The binder covers an exposed strand edge on an IS200/IS605 family transposase from Bacillaceae, together with the helices and loops on either side. All structures and binding outcomes here are a model's predictions, and none comes from an assay.

Target sequence: MNGVHSNKYHVSFLQYHITFFTSSHILLNREEKDFIQTYFRNVSNRHEFKIVKMEIQEQQVKLIINCKTTHYIPNIIKALKGGSARFLHKEFPKTKLKNGGTLWDQRYFISTEEQKLKSLIMESKELP

Starting binder, 64 residues: MKKYILTFKHGDEIVIMVFSDNDEQLEAHLRQFFPNEPLRIFENEKGELYLRVGDRELKIKVKD

Modelled complex:
């Protein structure tokens, strides 16, 4: 009875720490990082999620995003990774890509907590 | 404090996710990846955790 007449609706606050890496031996230079940063901001606006924090390093992207329960995380990731790879190649066509021209490693790491993400990455042995 | 690790292939991506043992929104997080599929977490006789998603079973790895 109580749940029928109360505001039992509860809006979930979904914040994720996301990390993914360039494919082996691909290092991003400053111009490429700047391009990717601008691109990710555009993706966040188009898909209506918020980038709380963004750090783009030579081999690694770290993101903190805030999204809604109606968001579909694989679609967000595809827009970020797939889109940036496609448009980066168009903007910087001389960039050599390994493994058939793939910019990003196919894995991504996601957690609600930063420390657990760091631990998971180290256990994966995907860093030199 | 325990970590629950789930690794699975989704399209061309390999998703590696970690949850804490105190994540009360676990189903909501899983729905961000499996919005329209039945979800059930179960434990086998050896105490190993699995996520059943539709017809698939995905092992949940537990780390200290």
């Amino acid at each position: 009875m109580n749940g029928v007449h109360s505001n039992k609706y509860h809006v979930s606050f979904l914040q994720y720490h996301i990390t993914f890496f360039t494919s082996s031996h691909i290092l991003l230079n400053r111009e490429e990082k700047d391009f990717i940063q601008t691109y990710f901001r555009n993706v966040s606006n188009r898909h209506e999620f918020k980038i709380v924090k963004m750090e783009i390093q030579e081999q690694q992207v770290k993101l903190i995003i805030n999204c809604k329960t109606t968001h579909y995380i694989p679609n967000i990731i595809k827009a970020l990774k797939g889109g940036s790879a496609r448009f980066l190649h168009k903007e910087f066509p001389k960039t050599k890509l390994k493994n058939g021209g793939t910019l990003w490693d196919q894995r991504y790491f996601i957690s609600t907590e930063e420390q657990k993400l760091k631990s998971l990455i180290m256990e994966s042995k995907e860093l030199p | 404090m325990k970590k629950y690790i789930l690794t699975f292939k989704h399209g061309d991506e390999i998703v590696i996710m970690v949850f804490s043992d105190n994540d009360e929104q676990l189903e909501a997080h899983l729905r961000q990846f499996f919005p329209n599929e039945p979800l059930r977490i179960f434990e086998n006789e050896k105490g190993e955790l699995y996520l059943r998603v539709g017809d698939r079973e995905l092992k949940i790895k537990v780390k200290d």

The binder's second strand pairs with that edge, with Ile14, Ile16 and Val18 making backbone hydrogen bonds to target Gln106, Tyr108 and Ile110. From the binder's helix, His29 meets target Tyr16, while Gln32 and Phe33 lie around target Ile73. This design is the first running best.

What happens with Met1 to Tyr, Ile14 to Phe and Val18 to Arg? Computed binding goes down. Both strand positions keep their backbone bonds, and Arg18 gains a hydrogen bond to target Ser119, but binder Lys3 loses its links to target Ser119 and Glu123. The terminal Tyr1 finds no lasting partner. Arginine may displace the like-charged Lys3, though its effect is not isolated.

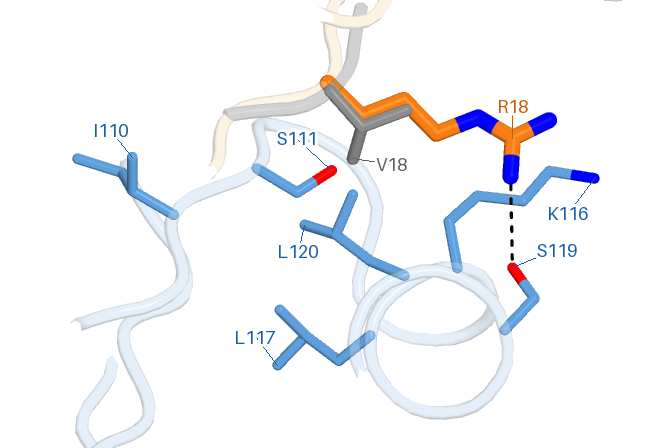
Val18 to Arg near target Lys116, Ser119 and Leu120, with the old side chain gray, the new orange and the target blue. In every panel, a dashed line is a polar contact in that particular model; the text goes by what most predictions agree on, which may be fewer bonds.

How do Phe19 to Glu and Gln32 to Ile fare? Predicted affinity decreases sharply, and the model cannot place the binder reliably. Gln32 hydrogen-bonds to the backbone of target Lys68, Thr69 and His71, which an isoleucine side chain cannot do. Phe19 only grazes the target but may support the binder's fold.

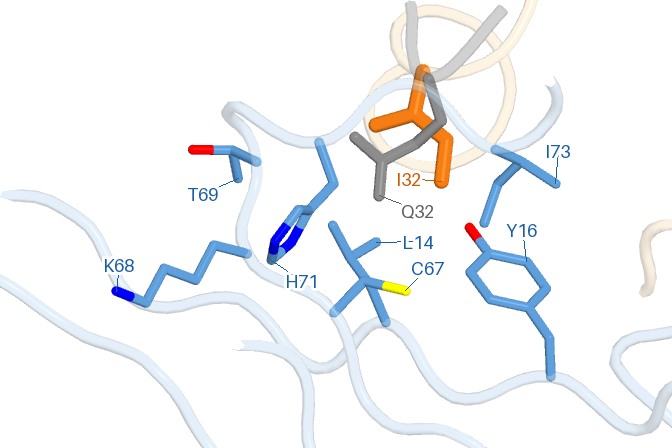
Gln32 to Ile beside target Lys68, Thr69, His71 and Ile73.

What about Glu13 to Lys, Asp23 to Val and Gln25 to Glu? This candidate is a poorer predicted binder. Strand residue 13 loses its salt bridge to target Lys81 and now carries the same charge, a plausible cause. The two loop positions give up only faint contacts.

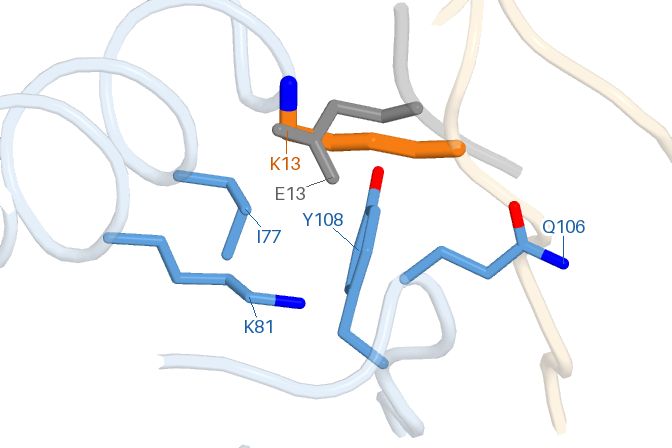
Glu13 to Lys near target Lys81 and Tyr108.

What follows from Lys2 to Arg and Phe19 to Asn? The candidate is far less likely to bind, by the model, and its placement is uncertain. Both original residues merely brush target Lys116, so contacts do not explain this. Losing the ring at position 19 may weaken the binder's own packing.

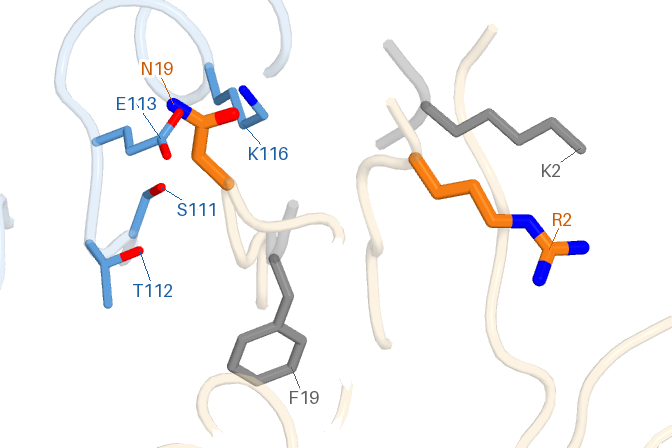
Phe19 to Asn and Lys2 to Arg, overlaid on the earlier pose near target Thr112 and Lys116.

Do Val15 to Trp and Ser20 to His make a difference? Predicted affinity is about the same, and neither is kept. On the pairing strand, Trp15 adds contact with target Pro74, and His20 hydrogen-bonds to target Thr112 and Gln115. However, the binder shifts and its first strand loses contacts, perhaps cancelling the gains.

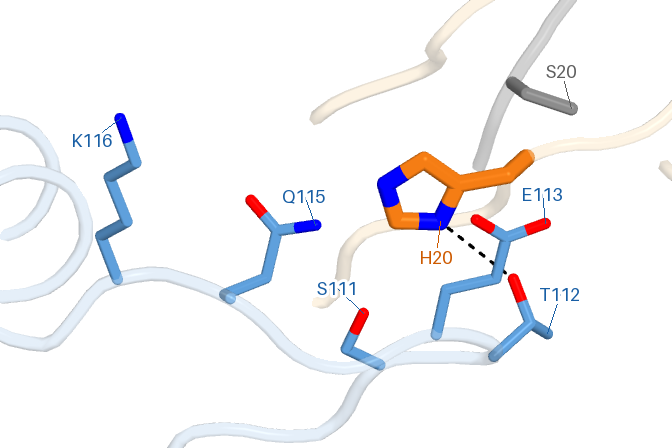
Ser20 to His beside target Thr112, Glu113 and Gln115.

What do Ile5 to Arg and Phe33 to Gln do? They are predicted to destabilize the complex severely, leaving no dependable arrangement. Ile5, on the first strand, rests against target Leu120, and Phe33 against target Ile73, Pro74, Tyr108 and Ile110. Polar replacements probably suit these greasy surfaces poorly.

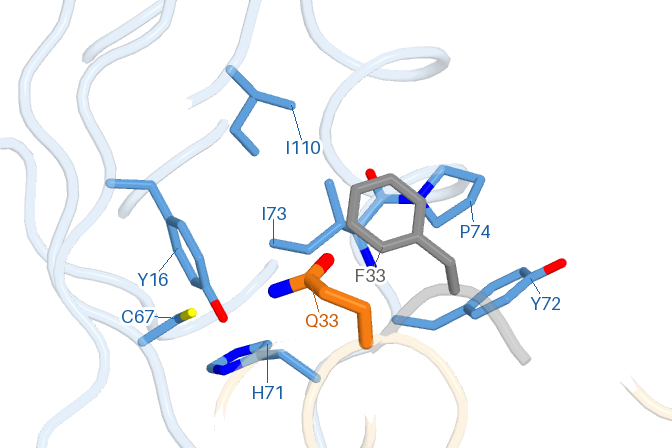
Phe33 to Gln, overlaid on the earlier pose near target Ile73, Pro74 and Ile110.

And Ile14 to Leu, Ala28 to Glu and Phe33 to Trp? Computed binding drops steeply, with no trustworthy pose. Tryptophan may be too bulky for the site Phe33 fills. Alternatively, leucine may favor the pairing strand less than isoleucine, or the new charge at helix position 28, previously out of contact, may interfere.

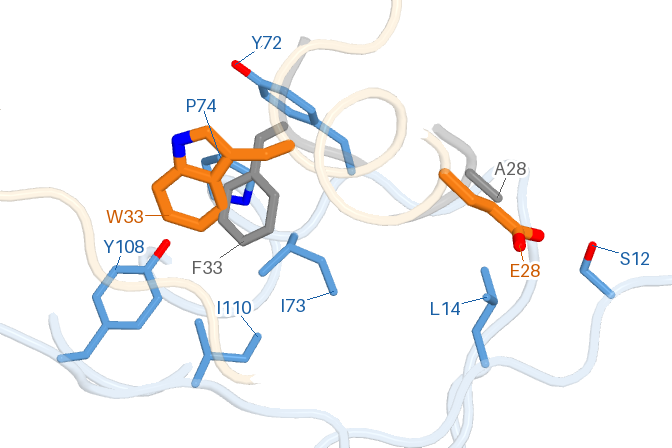
Phe33 to Trp and Ala28 to Glu, overlaid on the earlier pose near target Leu14, Ile73 and Tyr108.

How does the model treat Glu13 to Gln with Ile16 to Ser? Computed binding holds level, so the running best stands. Gln13 trades the salt bridge to target Lys81 for a hydrogen bond. Ser16 loses target Arg107 but retains its backbone bonds and touches target Phe109 and Leu120, suggesting that the pairing can tolerate a smaller side chain.

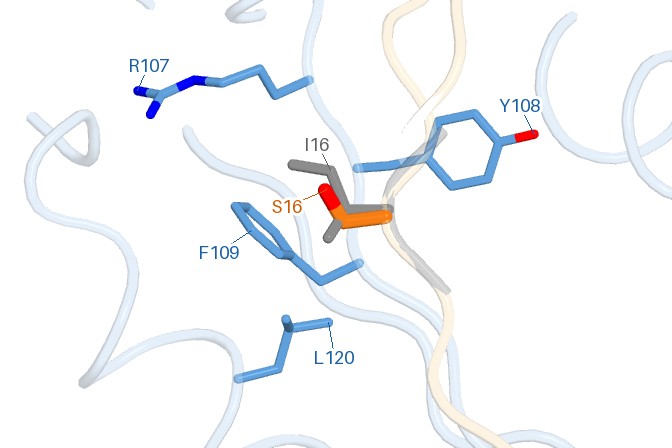
Ile16 to Ser near target Arg107, Phe109 and Leu120.

What comes of Lys2 to His, Glu13 to Lys and Ile16 to Leu? The result is a much poorer predicted binder that the model cannot dock with confidence. Lys13 again removes the acidic partner of target Lys81, and leucine may fit differently against target Phe109. Neither effect can be separated from the change at peripheral position 2.

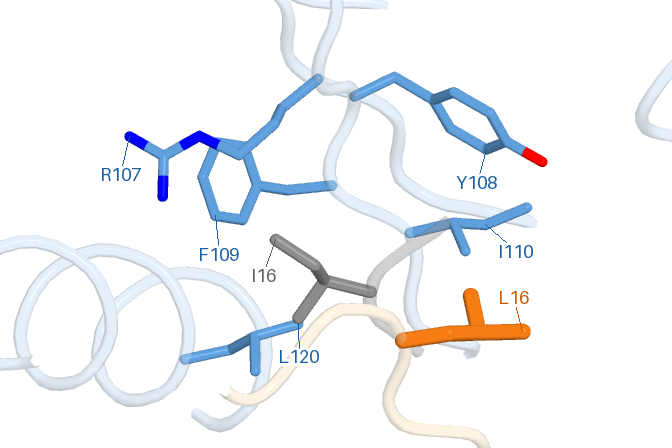
Ile16 to Leu near target Arg107, Phe109 and Leu120.

What does Asp12 to Gly do alone? Predicted affinity increases, making this the running best. The loop residue hardly reaches target Gln106 in either form, but glycine may ease the turn into the pairing strand. Binder Val18 gains a backbone bond to target Thr112, Ile16 moves from target Leu120 to Ser124, and binder Thr7 reaches target Leu127, although Lys3 loses its salt bridge.

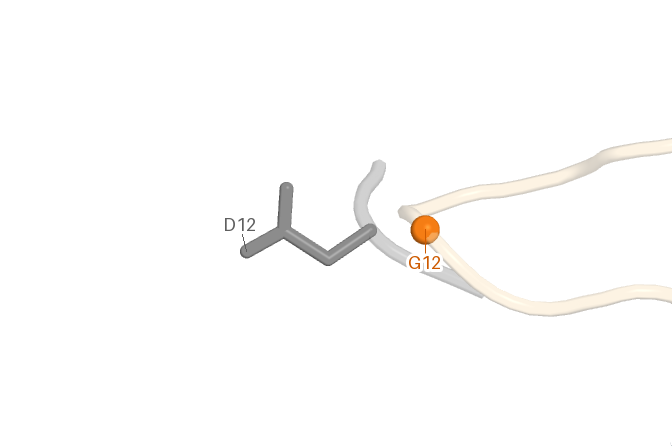
Asp12 to Gly, with no target residue near enough to draw.

With Gly12 in place, how do Ile5 to Arg and Phe33 to Arg perform? Binding becomes far less likely, by the model, and no clear pose emerges. Ile5 now only skims the target, whereas Phe33 still fills the patch around target Ile73 and Ile110, where burying a charge would probably be costly.

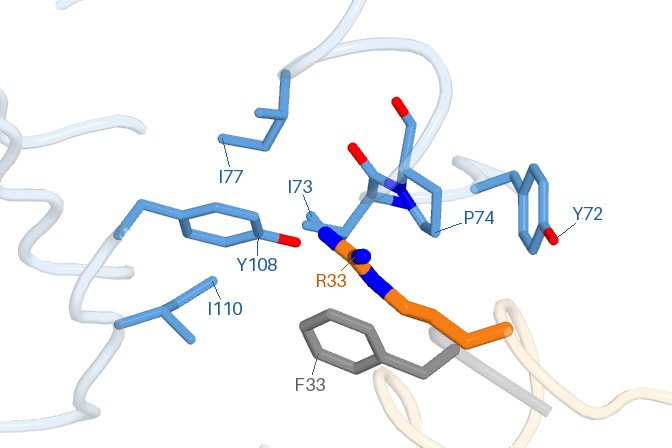
Phe33 to Arg, overlaid on the earlier pose near target Ile73, Tyr108 and Ile110.

What is the effect of Ile16 to Pro, Val18 to Ala and Lys61 to Arg? Computed binding falls a long way, and the binder's position is unresolved. Ile16 pairs with the backbone of target Tyr108 and Ile110, and proline lacks the amide hydrogen that pairing needs. Smaller Ala18 may contribute, as may altering Lys61, the sixth-strand partner of target Glu126.

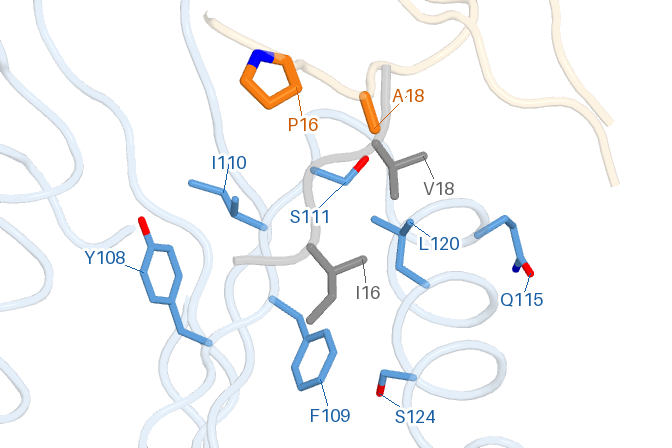
Val18 to Ala and Ile16 to Pro along target Tyr108, Phe109 and Ile110.

What about Ile16 to Val with Val18 to Ala? Predicted affinity decreases greatly. The central pairing survives, but Val16 loses target Arg107 and Ser124, while Ala18 loses its backbone bond to target Thr112 and its packing against Ser111 and Gln115. Trimming both neighbors may leave this face underpacked in the present design.

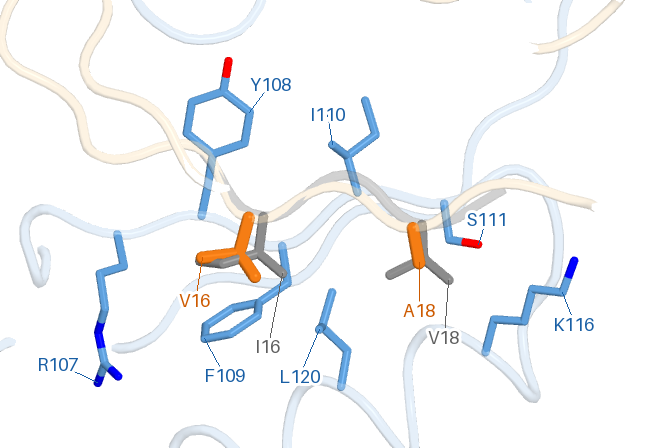
Ile16 to Val and Val18 to Ala near target Phe109, Ser111 and Leu120.

How does Phe33 to Ser fare by itself? It is predicted to destabilize the complex badly, and the model finds no convincing placement. Small, polar serine cannot cover target Ile73, Pro74, Tyr108 and Ile110 as the ring does. This lone replacement shows that position 33 matters in its own right.

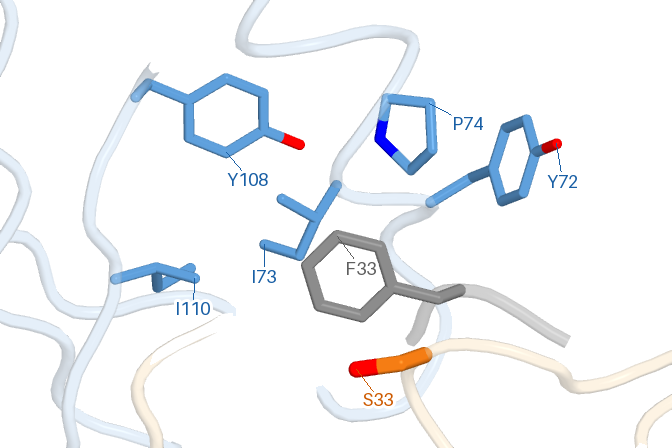
Phe33 to Ser, overlaid on the earlier pose near target Ile73, Pro74 and Tyr108.

Where do Ile5 to Val, Glu24 to Arg and Lys61 to Ile lead? The candidate is about as likely to bind, by the model, and is not carried forward. Val5 settles against target Leu120, loop residue 24 stays out of contact, and the salt bridge to target Glu126 disappears. That outlying bridge seems dispensable, or its loss is offset.

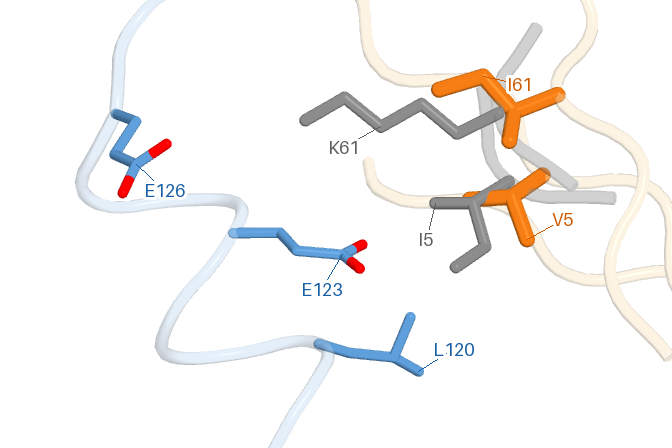
Lys61 to Ile and Ile5 to Val near target Leu120, Glu123 and Glu126.

What results from Lys3 to Thr with Val18 to Ala? Computed binding goes up, and both join the running best. First-strand residue 3 switches its hydrogen bond from target Gln115 to Lys116. Ala18 lies against target Lys116 and Leu120, while binder Phe19 gains target Tyr16 and Thr112. The shorter pair may let the target helix settle closer, though neither replacement earns the credit alone.

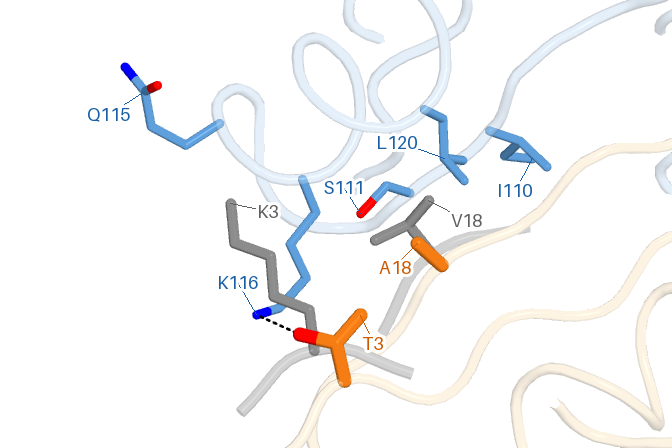
Val18 to Ala and Lys3 to Thr near target Gln115, Lys116 and Leu120.

How do His10 to Gln, Ile16 to Val and Met17 to Ala turn out? They give a better predicted binder, which becomes the running best. Gln10, on the first strand, keeps target Pro74 but loses the hydrogen bond to Tyr72. Val16 retains its pairing and its contact with target Phe109 and Leu120, while Ala17 largely withdraws from target Ile110. Binder Gln25 gains a bond to the backbone of target Phe13, but these mostly reduced contacts do not readily explain the gain.

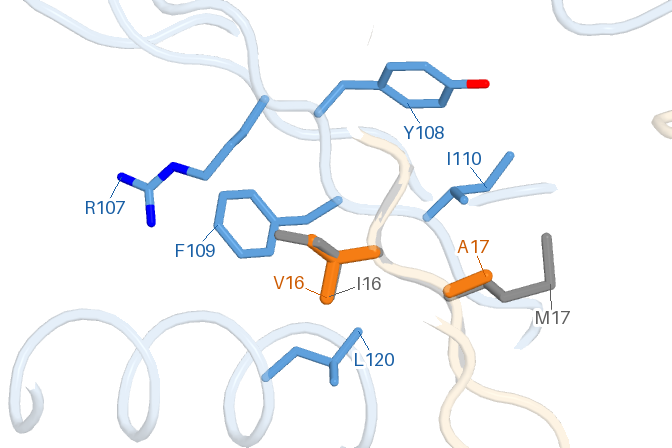
Ile16 to Val and Met17 to Ala near target Phe109, Ile110 and Leu120.

That candidate is the best overall, a far better predicted binder than the start, with a confidently modelled interface. It carries Lys3 to Thr, His10 to Gln, Asp12 to Gly, Ile16 to Val, Met17 to Ala and Val18 to Ala.

Final sequence: MKTYILTFKQGGEIVVAAFSDNDEQLEAHLRQFFPNEPLRIFENEKGELYLRVGDRELKIKVKD

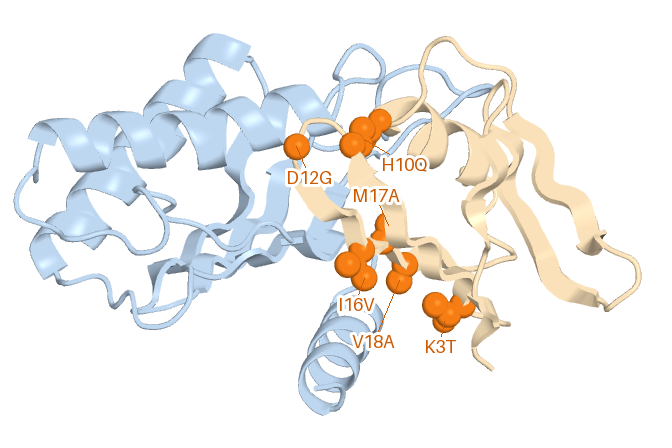
The final complex, with the target pale blue, the binder pale orange and the changed side chains as orange spheres.

The predictions favor a binder whose positions 14, 16 and 18 pair with the target's strand edge, preceded by glycine at 12. Compact side chains at 16 and 18 suit target Leu120, but context matters: valine and alanine fare badly together in one design and well alongside Thr3, Gln10 and Ala17. Binder position 13 appears to want an acid or amide facing target Lys81.

On the binder's helix, the model favors phenylalanine at 33 against target Ile73 and Ile110, and probably glutamine at 32 for the neighboring target backbone. Serine at 33 is the clearest thing to avoid. Evidence from combined replacements also argues against other polar residues or tryptophan there, proline at 16, lysine at 13 and polar substitutes for Phe19.